Mutating a minibinder against an aldo/keto reductase

The target is an oxidoreductase of the aldo/keto reductase family, subgroup 1, from the Terrabacteria group, possibly a single domain of it: MLARLDTDYIDLLLLHQQFGDYMTAYQNMEKAVAEGKVRSIGLSNFESERLEEVLEAATIKPAALQVECHSYYQQDELKKRIAPYGTIIESWYPLGHGDNALLNEPLFLNLADKYGKTPAQIILRWHIQAGNAVFPRSLHHLDENIAIFDFSLTDEEMNQIKHLDKGTRYFTMTLEEQERAMGSWKPAD

The starting binder has 64 residues: MEVVDIFWERVDPGDPSRFRLYFEQDDGSLVGFDAVLRGRLIDLDPLPNPQPSERRPFDSIPRQ

This is the structural model for those sequences.
């Protein structure tokens, strides 16, 4: 969704991690929105109970939550947790990690042949239909070269993709491990 | 308290995607962040003890 909304999020600020004084940090980001200094704010890497702590206290709800999300880790439970607040997932690693497992998945290869697309185009189209934001690394690249808005996956095809969910992620550090490493974890583009 | 200004400073001449962002309150205090520009997004990590050496307007952050 964000890939086609190139005018709405030019000043989106993300609170990067759920460590340190994240409540004060988010509250200052909210004040900046309320005063008209910043257009939009969101969260990144908030998956623990600290997510609900922020969401419940927020007067300006985060527009997006950036977390690992792809067809092997579809985040259905997290979507249920954030939906009441109007927050959507913005998928980090939407095509999976560098081993290309998703790009070589037989379902995506078959759908790519059916629609005359690449597996990457099928996966990105799945994100859009699943309600995920997929932020392109280059707006020009996605808007000009991706061609994911000229076809749609059927409900049955979306259901087939749902069954690819393994419920496991590439980035498996515990909350305690992440907190110990605070400031060293950076999102990949 | 109210945020009366947002300003930034350069931290790495070789990497303009990395900078510091400061939120100035109406009592003159600052809340600071280490900031990374990623396309249309800015990732913020809280910065303790903000001590800016430069004050650039928020609107002048290069968009890349």
């Amino acid at each position: 969704m964000l890939a086609r909304l190139d005018t709405d999020y030019i000043d989106l600020l993300l609170l990067h991690q759920q460590f340190g004084d994240y409540m004060t940090a988010y509250q200052n980001m909210e004040k900046a929105v309320a005063e008209g200094k910043v257009r939009s704010i969101g969260l990144s890497n908030f998956e623990s109970e600290r997510l609900e702590e922020v969401l419940e206290a927020a007067t300006i709800k985060p527009a997006a939550l950036q977390v690992e999300c792809h067809s092997y880790y579809q985040q259905d439970e997290l979507k249920k947790r954030i939906a009441p607040y109007g927050t959507i997932i913005e998928s980090w690693y939407p095509l999976g990690h560098g081993d290309n497992a998703l790009l070589n998945e037989p379902l995506f290869l078959n759908l790519a042949d059916k629609y005359g697309k690449t597996p990457a185009q099928i996966i990105l189209r799945w994100h859009i239909q699943a309600g995920n934001a997929v932020f392109p690394r280059s707006l020009h690249h996605l808007d000009e070269n991706i061609a994911i808005f000229d076809f749609s996956l059927t409900d049955e095809e979306m259901n087939q993709i749902k069954h690819l969910d393994k419920g496991t992620r590439y980035f498996t550090m515990t909350l305690e491990e992440q907190e110990r490493a605070m400031g060293s974890w950076k999102p990949a583009d | 308290m109210e945020v009366v200004d947002i300003f930034w400073e350069r931290v790495d001449p070789g990497d303009p995607s990395r900078f510091r962002l400061y939120f100035e309150q109406d009592d003159g205090s600052l809340v600071g962040f280490d900031a990374v520009l990623r396309g249309r997004l800015i990732d913020l990590d809280p910065l303790p003890n903000p001590q800016p050496s430069e004050r650039r307007p928020f609107d002048s952050i290069p968009r890349q």

The site includes a target strand, L12 to L15, the loops on either side of it, and a helix carrying A25, N28, M29 and A32. The binder lays its fourth strand alongside the target strand, while its second and third strands face the helix. All structures and outcomes here are computed predictions, not laboratory measurements. Each mutant is compared with the parent, meaning the best design so far.

1. Binder L41, in the fourth strand, rests against target L12 and F135. Should L41→T be expected to gain binding? Yes, the predicted gain is large, and this mutant becomes the parent. T41 keeps only the L12 contact, while binder I6 and F58 now reach target A32 and I10, respectively. Threonine branches at its beta carbon, which suits an extended backbone, so it may steady the pairing strand.

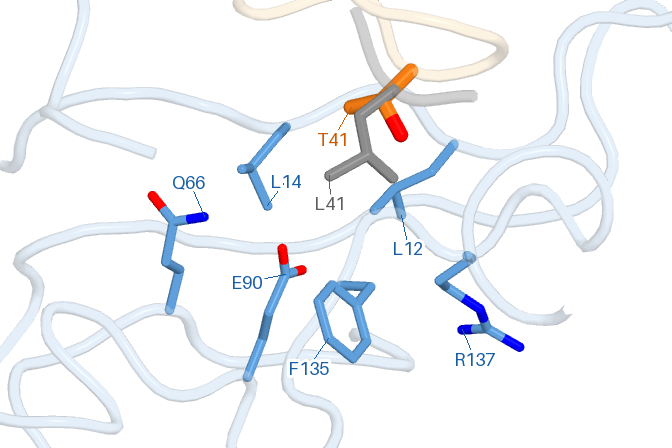
L41→T with target L12, L14 and F135; the old side chain is gray, the new one orange and the target's residues blue. The close-ups each come from a single predicted structure, whose polar contacts are dashed; only those that persist from model to model count as bonds in the text.

2. Binder G39 sits in a loop and has no lasting contact with the target. Is it true that G39→F would impair recognition? True, predicted recognition is severely impaired. No reliable bound arrangement emerges. The loop may need backbone angles that glycine adopts easily, or may lack room for a ring.

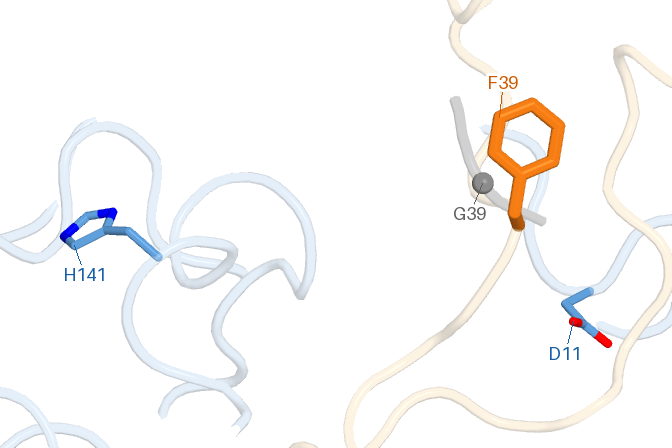
G39→F with target D11 and H141.

3. Binder F23, in the second strand, touches target N28, and D45, in the fourth, hydrogen-bonds to target H16. Does F23→D + D45→P favour binding or disfavour it? It strongly disfavours predicted binding, and the binder cannot be placed with confidence. Aspartate puts a charge where a ring met the helix, and proline removes a hydrogen-bonding side chain while constraining the strand. Either could be responsible.

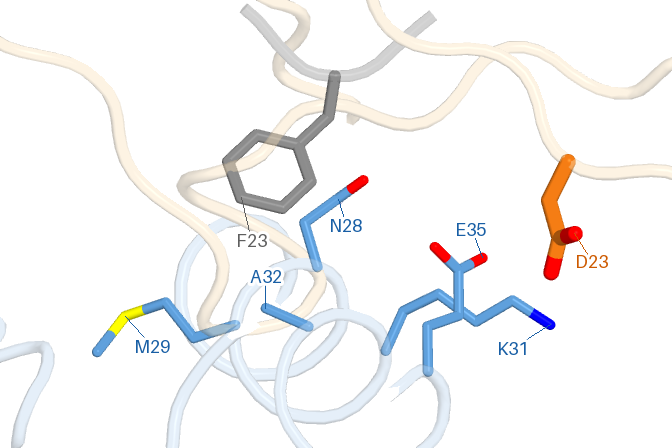
F23→D, laid onto the parent's pose, with target N28, M29 and A32.

4. In the binder's third strand, F33 lies against target A25, while A35 has no steady partner. Should F33→R + A35→V count as a gain? No, it is predicted to lose much of its binding, and its placement becomes uncertain. Arginine may be a poor cover for the small nonpolar A25, or valine may crowd its neighbours; the pair does not separate these effects.

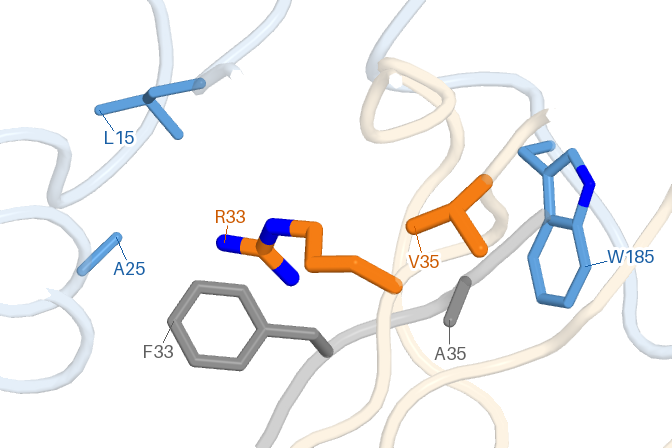
F33→R + A35→V with target L15, A25 and W185.

5. Binder L44, in the fourth strand, nestles against target L13 and M29, and its backbone hydrogen-bonds with target L14 and H16. Would L44→Q impair recognition? Yes, modelled recognition suffers badly, leaving no convincing complex. Glutamine could make the same backbone bonds, so the likely problem is a polar amide between greasy side chains.

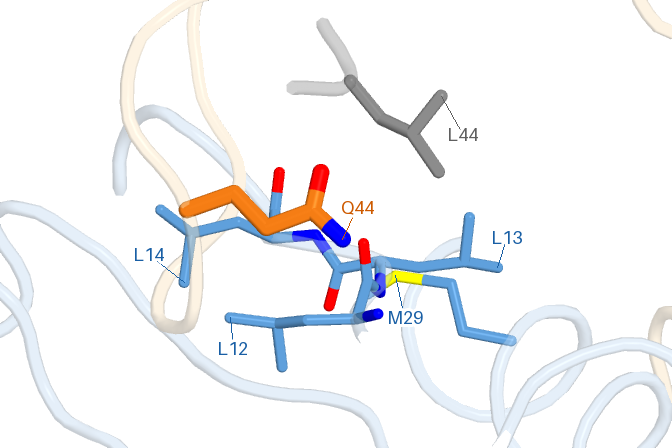
L44→Q, laid onto the parent's pose, with target L13, L14 and M29.

6. Binder Q25, in the second strand, hydrogen-bonds to target N28; D34, in the third, makes no steady contact. Does Q25→N + D34→M help binding or hinder it? It hinders predicted binding. N25 only grazes N28, and M34 finds no partner. Asparagine is one carbon shorter than glutamine and probably falls short of the bond, though an effect of M34 cannot be excluded.

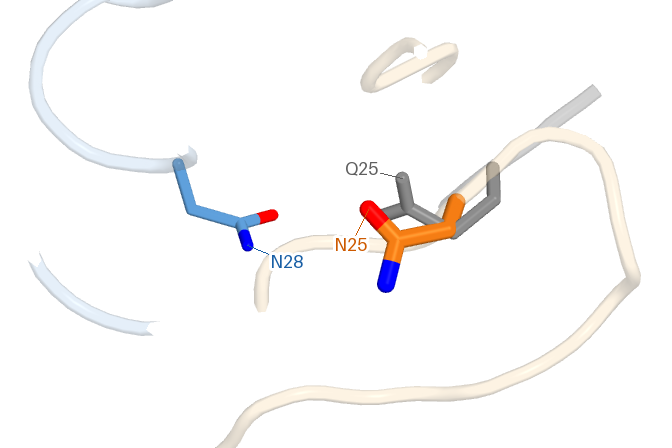
Q25→N with target N28.

7. Binder A35 has no persistent target contact from its place in the third strand. Is A35→L a gain-of-binding mutation? No, the computed loss is large, with no dependable docking. Contacts do not explain this, but both larger residues tried here appear in poor mutants, suggesting that space is tight.

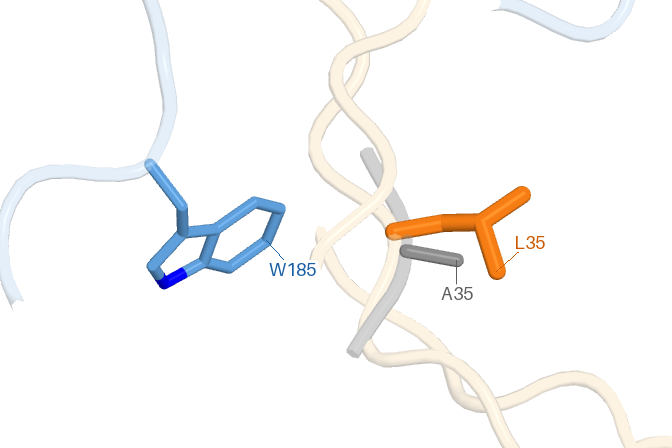
A35→L, laid onto the parent's pose, with target W185.

8. Binder P62, in the helix near the chain's end, does not engage the target consistently. Is it true that P62→L would impair recognition? Not true; predicted recognition improves, and this mutant becomes the parent. L62 settles against target D8, Y9 and I10, and the backbone of binder R40 gains a hydrogen bond to target S138. Leucine probably helps by covering this target loop, and may also suit the helix better.

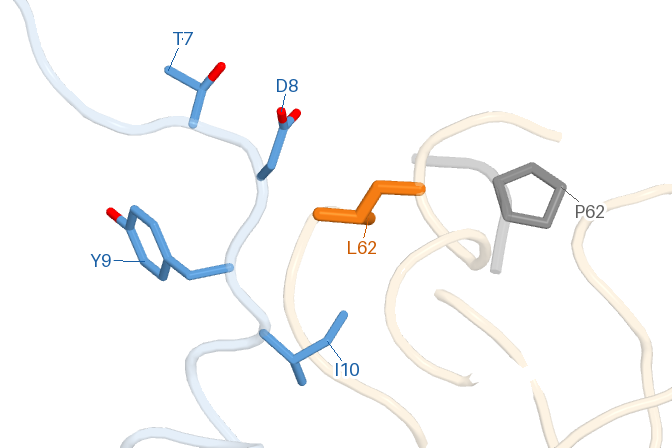
P62→L with target T7, D8, Y9 and I10.

9. Binder loop residue R40 hydrogen-bonds to the backbone of target T7 and Y9, pairs with D11 and L12, and contacts S138. Binder L62 covers target D8 to I10. Does R40→N + L62→N favour binding or disfavour it? It disfavours modelled binding. N40 keeps the Y9 bond and backbone pairing but loses T7 and S138. N62 bonds to the Y9 backbone and touches I10, but leaves D8. Reduced packing at either position may be the cost.

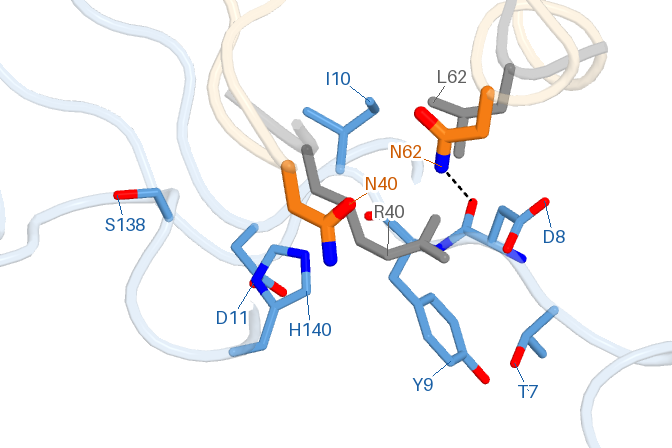
R40→N + L62→N with target T7 to D11 and S138.

10. Binder L37, in the third strand, just brushes target I10. Should L37→Y be considered a gain? No, predicted binding falls sharply. Y37 meets target L5 and the binder shifts: R40 loses its bond to target T7, and binder E2 approaches the like-charged target E35. The bulkier ring may fit only by displacing the rest of the interface.

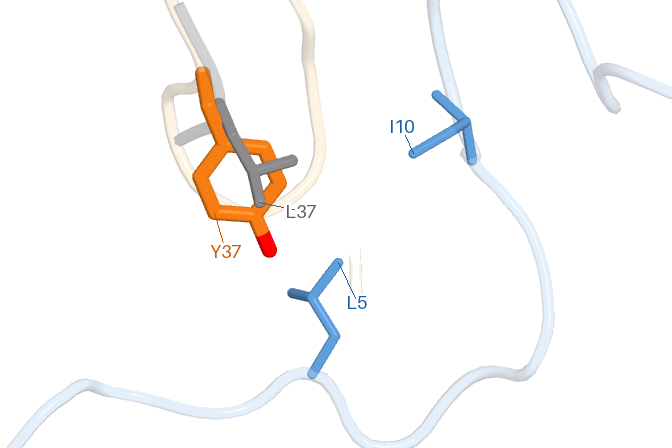
L37→Y with target L5 and I10.

11. Binder R40 holds the target loop at T7 and Y9, while P46, in the fourth strand, touches target L15. Would R40→Q + P46→L impair recognition? No, recognition is predicted to improve, and both mutations pass into the parent. Q40 bonds to the backbone of target D6 and Y9 and still pairs with D11 and L12. L46 now reaches target D21 and A25. Either the altered loop bonds or the new packing could supply the gain.

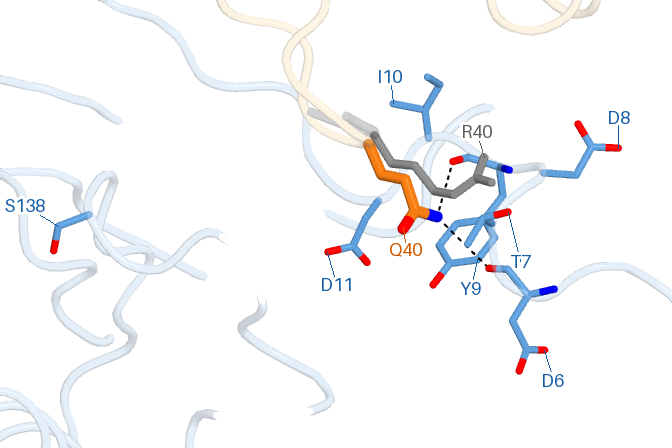
R40→Q with target D6 to D11 and S138.

12. Binder L44 still sits against target L13 and M29 within the paired strands. Does L44→K work for binding or against it? Strongly against it, in the prediction, with no trustworthy pose. Burying lysine's charge beside these nonpolar residues is probably costly, in keeping with the glutamine result.

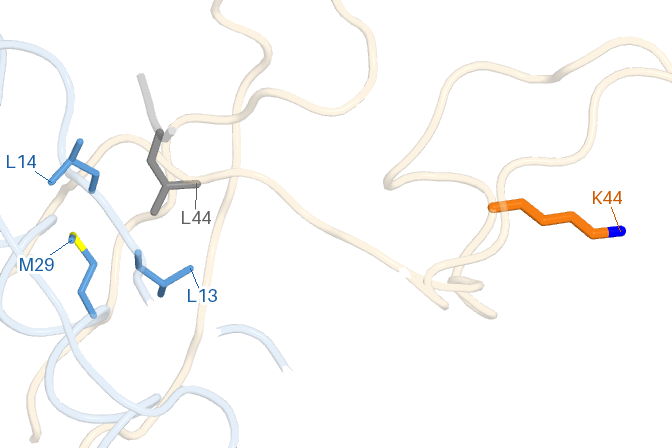
L44→K, laid onto the parent's pose, with target L13, L14 and M29.

13. Binder Q40 bonds to the backbone of target D6 and Y9, and L44 contacts target L13 and M29. Should Q40→N + L44→N count as a gain? No, it is expected to lose binding. N44 keeps its backbone bonds but loses the side-chain packing, and N40 gives up target D6 and L12 while picking up S138. Lost nonpolar contact is again a plausible cause, although the contacts do not explain why the drop is milder than with glutamine or lysine at 44.

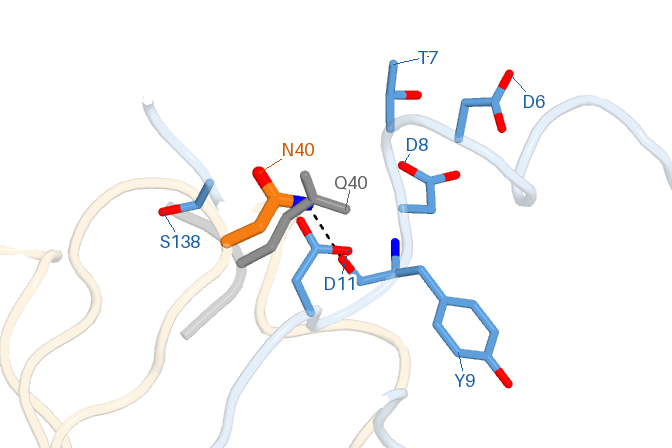
Q40→N with target D6, Y9, D11 and S138.

14. Binder T41 touches target L12. Is it true that T41→I would impair recognition? Not true; predicted recognition stays about level, and the parent keeps threonine. I41 retains L12 and adds target R137 and S138 without evident benefit. Both residues are beta-branched, unlike the original leucine, so shape seems more important here than threonine's hydroxyl.

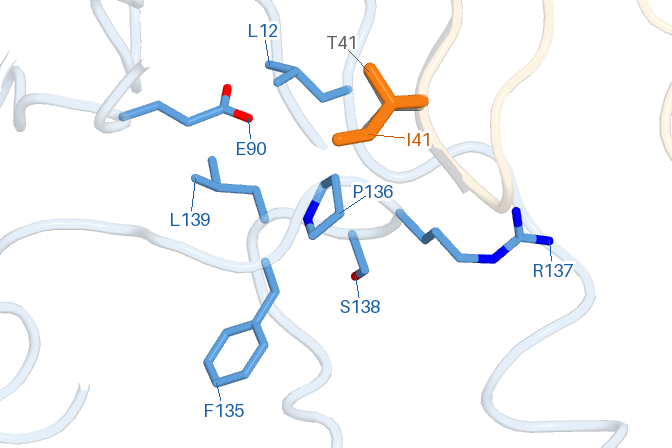
T41→I with target L12, R137 and S138.

15. Binder F23 lies across N28 and A32 of the target helix. Does F23→L favour binding or disfavour it? It heavily disfavours computed binding. L23 touches N28 and M29 but not A32, and the salt bridges from binder E2 to target K31 and binder D59 to target K37 disappear. Being nonpolar is apparently insufficient; the broad ring may set how the binder sits on the helix.

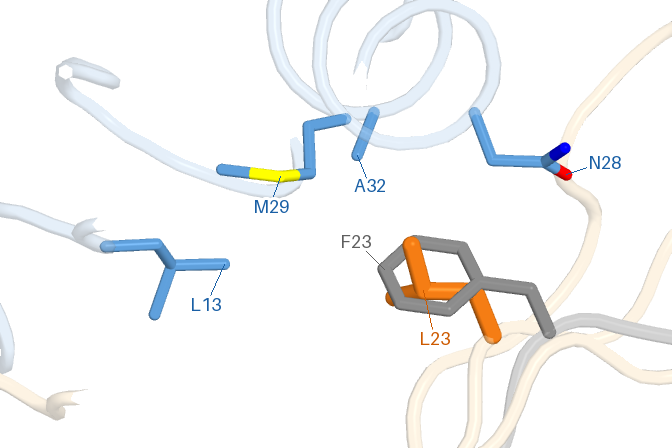
F23→L with target L13, N28, M29 and A32.

16. Binder Q25 hydrogen-bonds to target N28, and L62 rests on target D8 to I10. Is Q25→G + L62→S a gain-of-binding mutant? No, the predicted loss is large. G25 has no steady contact, and S62 only skims target T7 and D8. Shortening both side chains probably loosens separate parts of the interface, and glycine may also weaken the strand, but their shares are unknown.

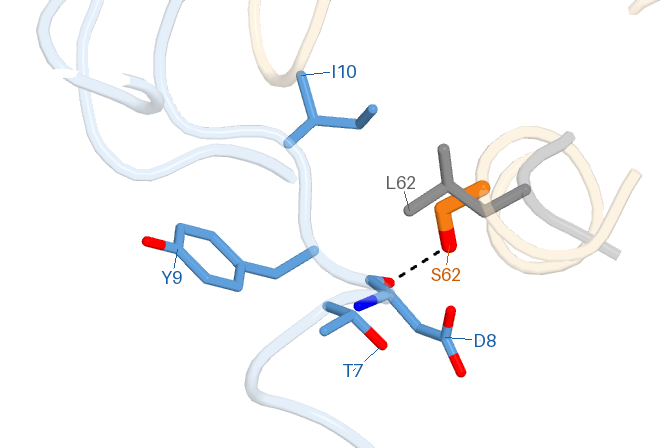
L62→S with target T7, D8, Y9 and I10.

17. In the binder's helix, F58 contacts target I10, K37 and V38, while L62 covers target D8 to I10. Would F58→E + L62→K impair recognition? Yes, modelled recognition is impaired. The binder shifts, leaving E58 in faint contact with target M1 and R4, and K62 with target K37. Binder D59 loses its salt bridge. Charged side chains seem ill suited to the nonpolar patch around I10, though neither mutation is tested alone.

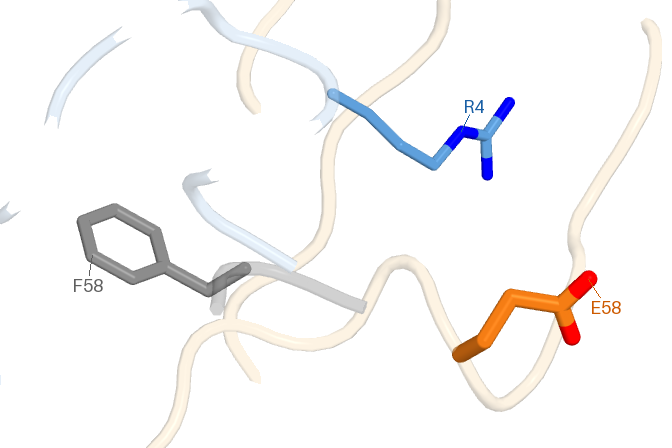
F58→E with target R4, the parent laid onto the mutant's pose.

18. Binder I42, in the fourth strand, presses against target I10 and L13 and pairs its backbone with target L12 and L14. Does I42→R favour binding or disfavour it? It greatly disfavours predicted binding, and no credible complex forms. Arginine probably brings charge into a nonpolar seam, while also removing a branched residue that suits the strand.

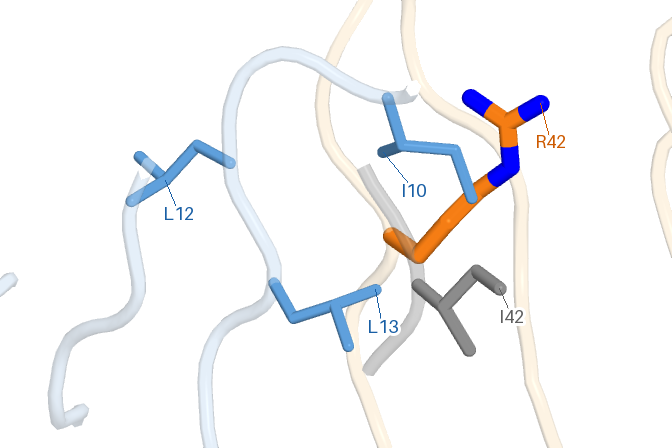
I42→R with target I10, L12 and L13.

The best design overall is mutant 11, which carries R40→Q + L41→T + P46→L + P62→L. Its interface is confidently modelled, and it is predicted to bind far better than the start: MEVVDIFWERVDPGDPSRFRLYFEQDDGSLVGFDAVLRGQTIDLDLLPNPQPSERRPFDSILRQ

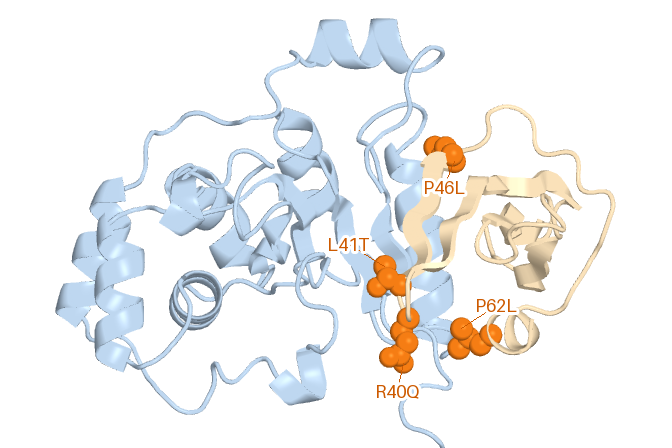
The final complex, with the target pale blue, the binder pale orange and the side chains that differ from the start as orange spheres.

The predictions favour a binder that pairs a strand with the target backbone from D11 to H16. Along that strand they favour nonpolar I42 and L44 against target I10, L13 and M29, and a beta-branched residue, threonine or isoleucine, at 41. At its ends, binder Q40 and L46 are favoured as a pair, one bonding to the target loop's backbone and the other reaching target D21 and A25.

On either side, the favoured design sets the aromatic F23 against the target helix, keeps Q25 within reach of target N28, and places nonpolar F58 and L62 around target I10. Binder F33 and D45 also contact the target, but like Q25 and F58 they are changed only in double mutants, so their individual importance is less certain. The predictions argue against polar or charged residues at binder position 44, arginine at 42, a smaller side chain at 23, and added bulk at 35, 37 or 39, even though those last positions scarcely meet the target.